User: The target is a MerR family transcriptional regulator from Streptomyces: MTADDSFGRLDDADYPAYTMGRAAEMLGTTQSFLRAVGDARLITPLRSAGGHRRYSRYQLRIAARARELVDHGTPIEAACRIVILEDQLGEAQRINAEHRRAAEASKPPAA
The starting design is a 75-residue minibinder: MNLTPEQRAIYERFFDRMQRRYDARQGRLSHLGLAELHAQVMEESVADEPDISREDRAAVEEALALEWRRRYKAQ

A model of the two together, with the target as the first chain:
Amino acid sequence: MTADDSFGRLDDADYPAYTMGRAAEMLGTTQSFLRAVGDARLITPLRSAGGHRRYSRYQLRIAARARELVDHGTPIEAACRIVILEDQLGEAQRINAEHRRAAEASKPPAA
Amino acid sequence: MNLTPEQRAIYERFFDRMQRRYDARQGRLSHLGLAELHAQVMEESVADEPDISREDRAAVEEALALEWRRRYKAQ
Repeated sequence: MTADDSFGRLDDADYPAYTMGRAAEMLGTTQSFLRAVGDARLITPLRSAGGHRRYSRYQLRIAARARELVDHGTPIEAACRIVILEDQLGEAQRINAEHRRAAEASKPPAA
Repeated sequence: MNLTPEQRAIYERFFDRMQRRYDARQGRLSHLGLAELHAQVMEESVADEPDISREDRAAVEEALALEWRRRYKAQ
């Protein structure tokens, strides 16, 4: 990564900075694996004007989590579903925590 | 946002579709759920406007994804 315009954008974990080849290299995996997680709809990379896939650092973390499950024997389709459910669970837990704080803030004092 | 005027007009139409789809859902989407909605909206929008160039589509797709991720992170 050598473009000066990219420095501020590289700080953004959601910016789609990485080609498929670079992403596979960074993860220590294959482009075939990255295609497979895309086919399973875990990661939908953006495409450049030339049609090439671009991945964000966040997407690399998600792919790494799926790779970990596959390395421990989980079939790739199941691994992707697990990661999706983990993401959904995390969001639900954040929402529940917000509701509990709101409920605590509105309780009358014990009298 | 560095969209041309034509790209901005496309972006506004696609943004409106994404907003409507988001609002029609009950409950807040997760990070991956939002990414999936973006992908679905792009597929449908491009199908509705097949004359949009590959260059214009790519620019709008990126701008839309970044904006909605920004909104997700701001929650």
Where do they meet?

Model: The binder's second and third helices and a loop cover a site that mixes nonpolar target residues (Leu46, Tyr58, Ile62, Ile84) with charged ones (Asp12, Asp14, Arg41, Asp87, Glu91). All structures and outcomes here are computed predictions, not assay results.

User: The first trial is L32Q. Binder Leu32, in helix 2, contacts target Tyr58, Ile62, Ile84 and Asp87. Is binding gained or reduced?

Model: Reduced, by prediction, so the start remains the incumbent, the best design so far. No reliable pose emerges; glutamine is probably too polar for this patch.

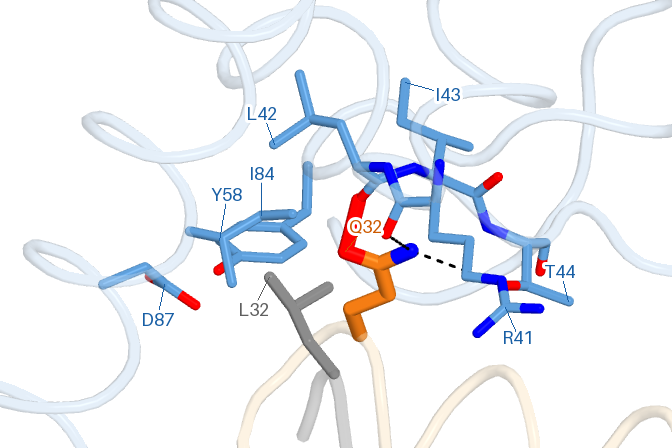
L32Q near target Tyr58, Ile84 and Asp87, with the old side chain gray, the new one orange and target residues blue. The close-ups each come from a single predicted structure, whose polar contacts are dashed; the text follows the consensus of the predictions, so the two can differ.

User: Binder Arg69, in helix 3, rests against target Asp14. How does R69Y stack up against the incumbent?

Model: Behind it in predicted binding. Its placement is uncertain, but a rigid ring may fit poorly where a flexible chain lay.

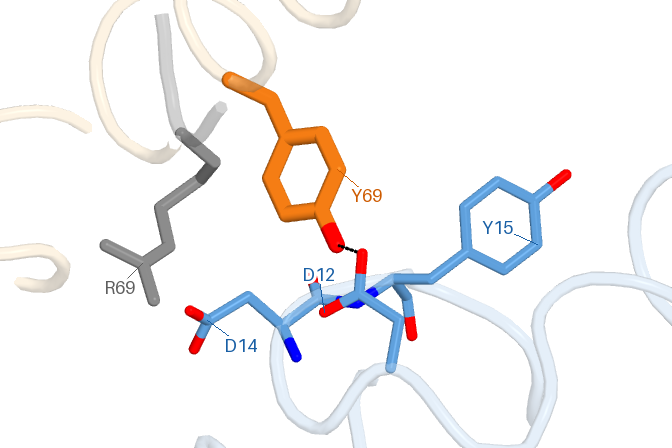
R69Y beside target Asp12, Asp14 and Tyr15.

User: Binder Ala58, in helix 3, grazes target Arg47, Ser48 and Ala49. Does A58L improve binding?

Model: No, predicted binding declines. There is no dependable pose; leucine may crowd this stretch of the target.

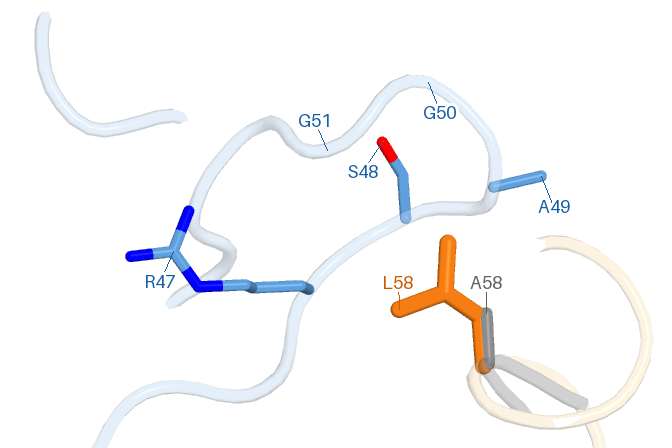
A58L overlaid on the incumbent's pose, by target Arg47 through Gly51.

User: I only have budget for improvements. L32V with K73A alters the binder's leucine on the nonpolar patch and its helix 3 lysine, salt-bridged to target Asp12 and Asp14. Does the pair qualify?

Model: It doesn't; expected binding goes down, with no clear pose. Valine's shorter reach, the missing charge or both could be responsible.

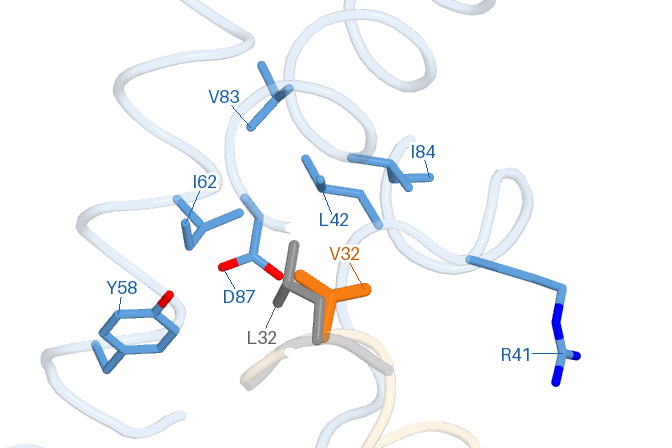
L32V among target Tyr58, Ile62, Ile84 and Asp87.

User: Binder Glu36, in helix 2, forms a salt bridge with target Arg41. How's binding affected by E36R?

Model: Very positively, in the prediction, and this becomes the incumbent. Arginine hydrogen-bonds to the backbone of target Arg41 and lies against Ile84. The pose shifts: binder Leu32 gains a backbone hydrogen bond to target Tyr58, while binder Arg28 loses its salt bridges. Arginine's long stem and hydrogen-bonding tip plausibly serve both neighbors at once.

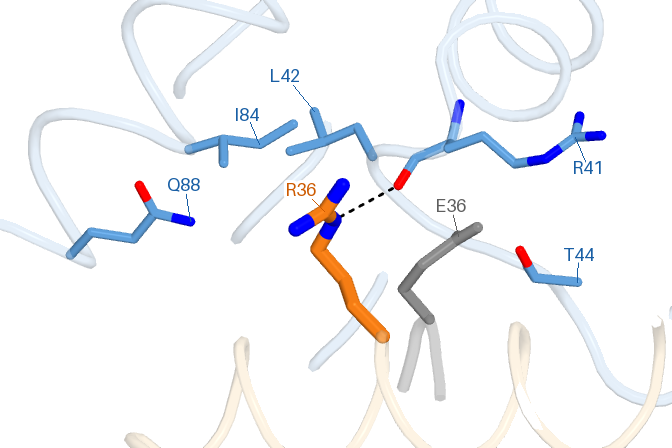
E36R with target Arg41, Leu42 and Ile84.

User: Binder Glu61, in helix 3, leans on target Leu46. Is binding gained or reduced with E61P?

Model: Neither; predicted binding is about unchanged, and the incumbent stays. Proline only brushes target Leu46. Binder Arg28 regains its salt bridges while binder Lys73 loses its link to target Asp12, so the changes may offset each other.

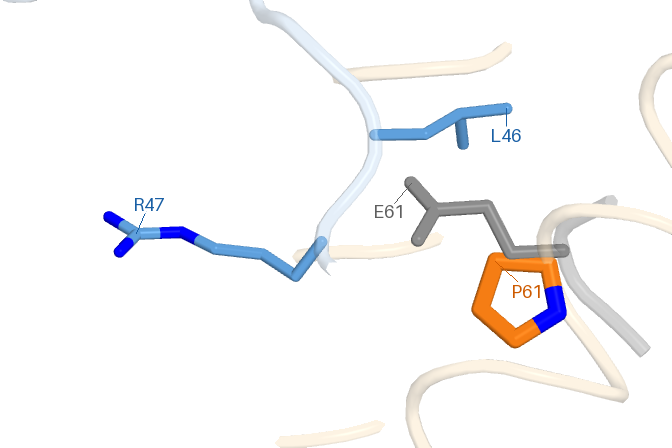
E61P beside target Leu46 and Arg47.

User: Binder Arg36 touches target Ile84 and the Arg41 backbone. How does R36L compare with the incumbent?

Model: Far behind in computed binding, with no trustworthy pose. Leucine's side chain cannot donate a hydrogen bond, suggesting that nonpolar contact alone is insufficient here.

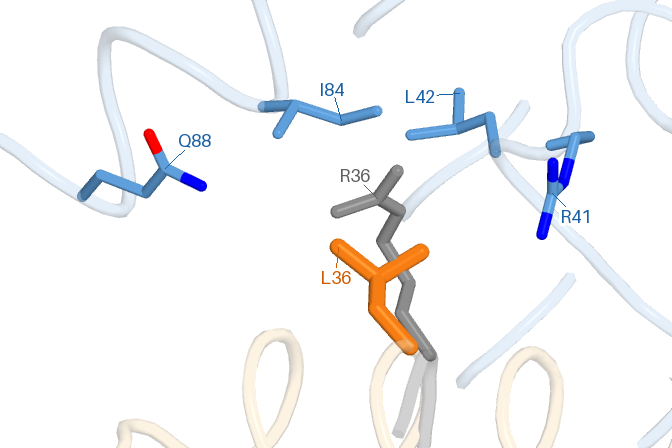
R36L near target Arg41 and Ile84.

User: Binder loop residue Ser30 hydrogen-bonds to target Asp87 and touches Glu91; binder Glu55, in helix 3, meets target Ala49. Does S30K with E55R improve binding?

Model: No, predicted binding falls sharply. The complex is unresolved, and this trial cannot separate the mutations.

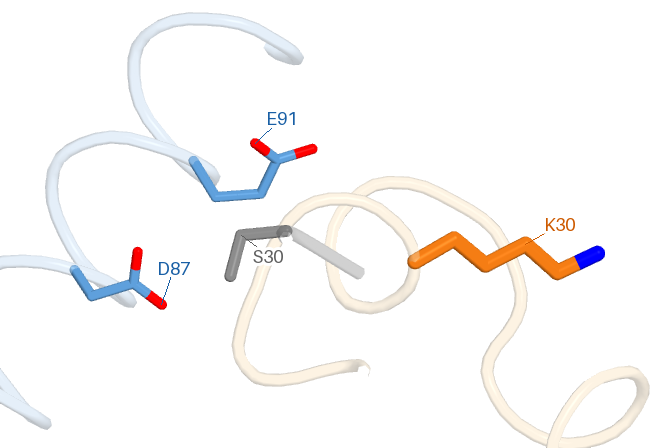
S30K overlaid on the incumbent's pose, by target Asp87 and Glu91.

User: S30R replaces that same serine on its own. Does it earn a place in my budget?

Model: It doesn't; expected binding goes far down, again without a reliable pose. Although the acidic neighbors might seem to invite a positive charge, the spot probably needs a small hydrogen-bonding residue.

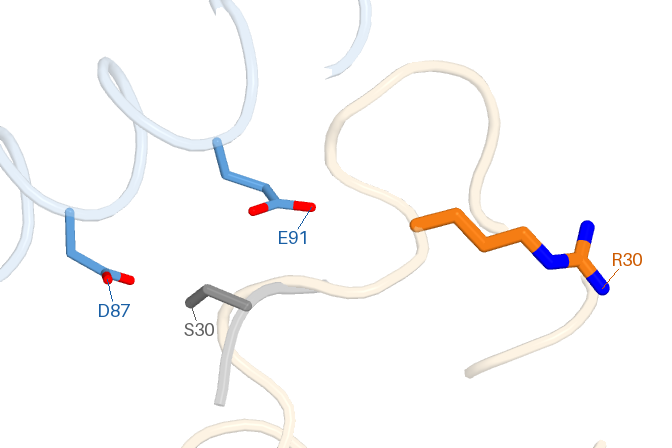
S30R superimposed on the incumbent's pose, near target Asp87 and Glu91.

User: Binder Glu43, in helix 2, pairs with target Arg41. How's binding affected by E43L?

Model: Very negatively, as modelled. No convincing pose appears, and losing the salt bridge is the likely cost.

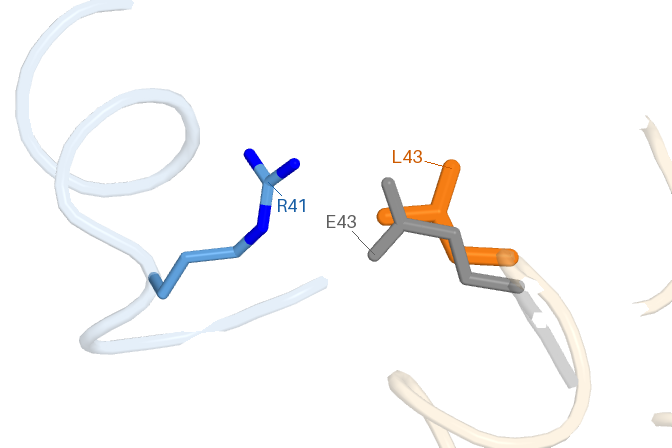
E43L overlaid on the incumbent's pose, beside target Arg41.

User: Binder Arg69 still lies against target Asp14. Is binding gained or reduced with R69N?

Model: Greatly reduced, by prediction. Asparagine hardly reaches target Asp14, and binder Arg54 loses contact with target Ala49. The new side chain seems too short.

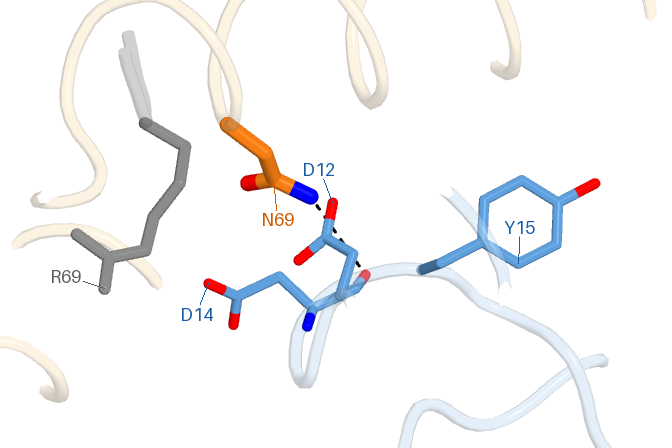
R69N with target Asp12, Asp14 and Tyr15.

User: Binder loop residue Arg28 skims target Glu91 and Ile95, while binder Leu32 contacts target Tyr58, Ile62 and Asp87. How does R28V with L32R stack up?

Model: Far behind the incumbent in predicted binding, with no settled pose. Burying a charge in the nonpolar patch is a plausible cause, though neither mutation is isolated.

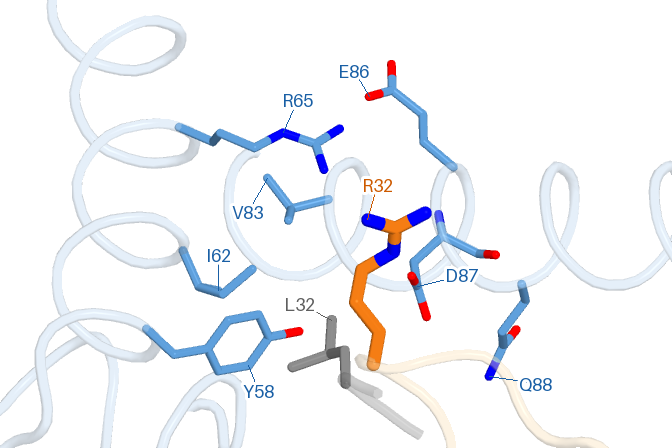
L32R overlaid on the incumbent's pose, among target Tyr58, Ile62, Arg65 and Asp87.

User: Binder Glu62, in helix 3, makes only glancing contact with target Leu46. Does E62L improve binding?

Model: Yes, predicted binding improves, and the mutation is kept. Leucine nestles against target Pro16 and Leu46, which probably suit a hydrocarbon better than a carboxylate. Binder Arg54 also reaches target Gly51.

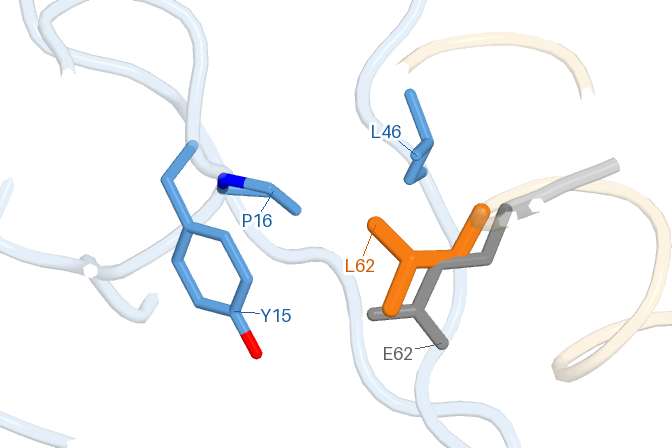
E62L near target Tyr15, Pro16 and Leu46.

User: Binder Glu61 now touches target Leu46 and hydrogen-bonds to the Arg47 backbone; binder Tyr72, in helix 3, has no lasting contact. Does E61K with Y72R qualify for my budget?

Model: It doesn't; computed binding goes down. Lysine keeps the packing but loses the hydrogen bond, the new arginine finds no steady partner, and binder Arg54 leaves target Gly50 and Gly51. Either mutation could be responsible.

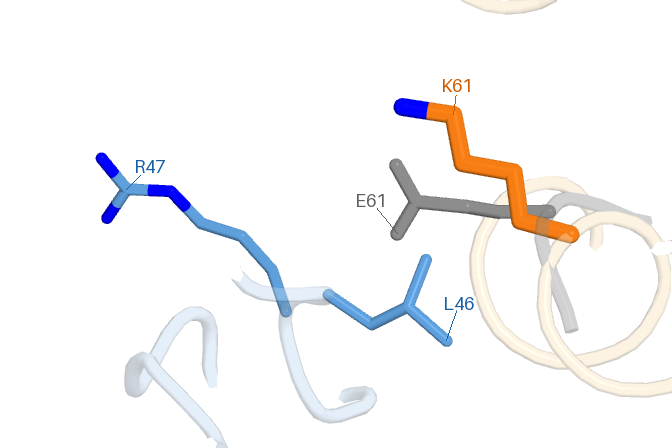
E61K beside target Leu46 and Arg47.

User: Binder Ala65, in helix 3, scarcely reaches target Leu46. How's binding affected by A65Y?

Model: Positively, in the prediction, giving a new incumbent. Tyrosine rests on target Leu46, probably filling space that alanine leaves empty. Binder Ala58 gains contact with target Ala49, and binder Lys73 a salt bridge with target Asp14.

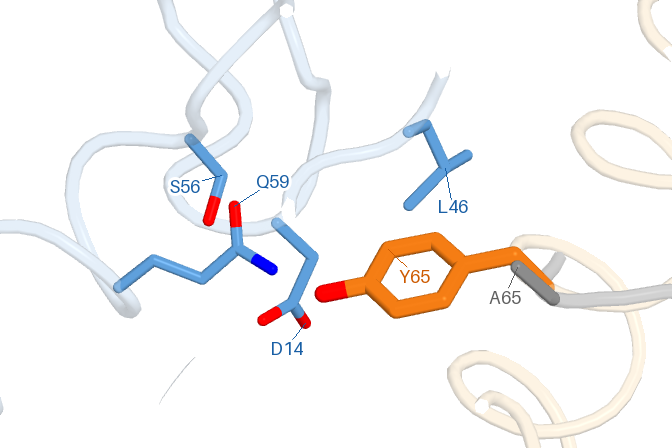
A65Y with target Asp14, Leu46, Ser56 and Gln59.

User: Binder loop residue Leu29 grazes target Glu91, and binder Ala35, in helix 2, has no steady partner. Is binding gained or reduced with L29V plus A35N?

Model: Gained, by prediction, and both carry forward. Valine remains peripheral, asparagine hydrogen-bonds to target Gln59, and binder Tyr65 bonds to the backbone of target Asp14. These polar contacts may explain the gain, but neither mutation is tested alone.

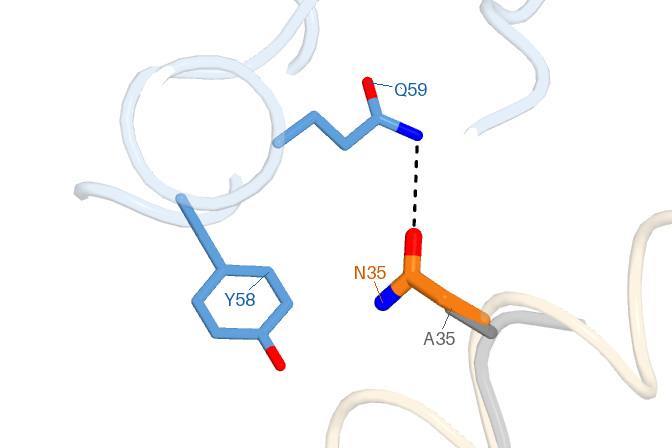
A35N beside target Tyr58 and Gln59.

User: Binder Arg69 now both touches target Asp14 and forms a salt bridge with it. How does R69M compare with the incumbent?

Model: Ahead in predicted binding, so it takes over. Methionine keeps the contact without the charge. Binder Leu32 picks up target Leu42, though binder Tyr65 loses its hydrogen bond to target Asp14. Given the tyrosine and asparagine results, length and flexibility seem to matter more here than charge.

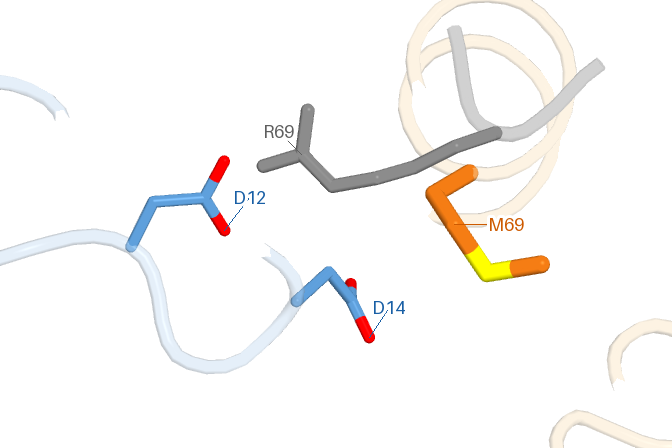
R69M near target Asp12 and Asp14.

User: Binder Val29 skims target Glu91, and binder Glu61 still engages target Leu46 and Arg47. Does V29I with E61L improve binding?

Model: No, predicted binding is on a par, and the incumbent stays. Both new side chains make only light contact. Binder Met42 gains target Thr44 and Leu46 while binder Ala58 loses target Ser48 and Ala49, perhaps an even trade.

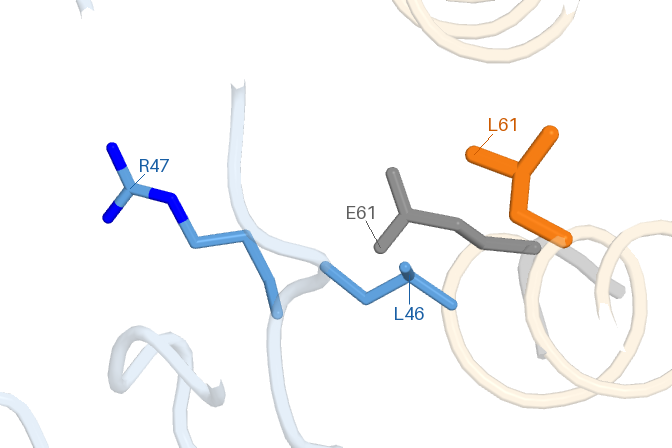
E61L beside target Leu46 and Arg47.

User: Which design is best overall?

Model: The one carrying L29V, A35N, E36R, E62L, A65Y and R69M, which has a confidently modelled interface and is predicted to bind far better than the start: MNLTPEQRAIYERFFDRMQRRYDARQGRVSHLGLNRLHAQVMEESVADEPDISREDRAAVELALYLEWMRRYKAQ

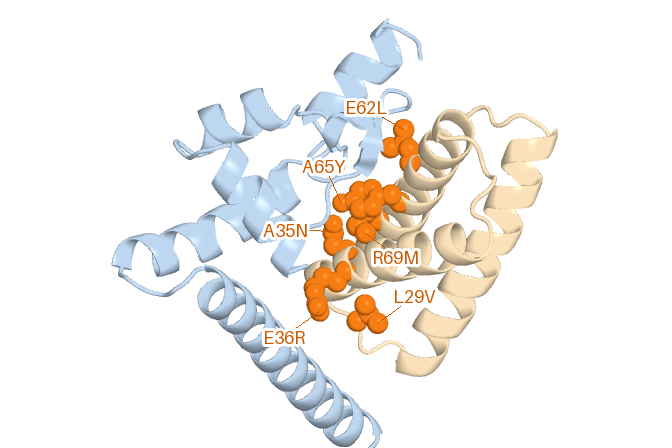
The whole final complex, with the target pale blue, the binder pale orange and side chains that differ from the start as orange spheres.

User: What does this target want from a binder?

Model: In and around binder helix 2, the predictions favor a small Ser30 for target Asp87, Leu32 in the nonpolar patch, Arg36 spanning target Ile84 and the Arg41 backbone, and an acidic Glu43 facing target Arg41. Binder Asn35 adds a hydrogen bond to target Gln59, though its own contribution is uncertain.

Along helix 3, they favor hydrophobic packing: binder Leu62 and Tyr65 around target Leu46, and a long, flexible Met69 against target Asp14, with binder Lys73 pairing with the nearby aspartates. Binder position 61 tolerates some substitutions without apparent gain.

They disfavor long basic residues at binder position 30, polar ones at 32, leucine at 36, 43 or 58, and short or aromatic side chains at 69. Opposite charge alone is a poor guide here: E36R and R69M each give up a salt bridge and still improve predicted binding.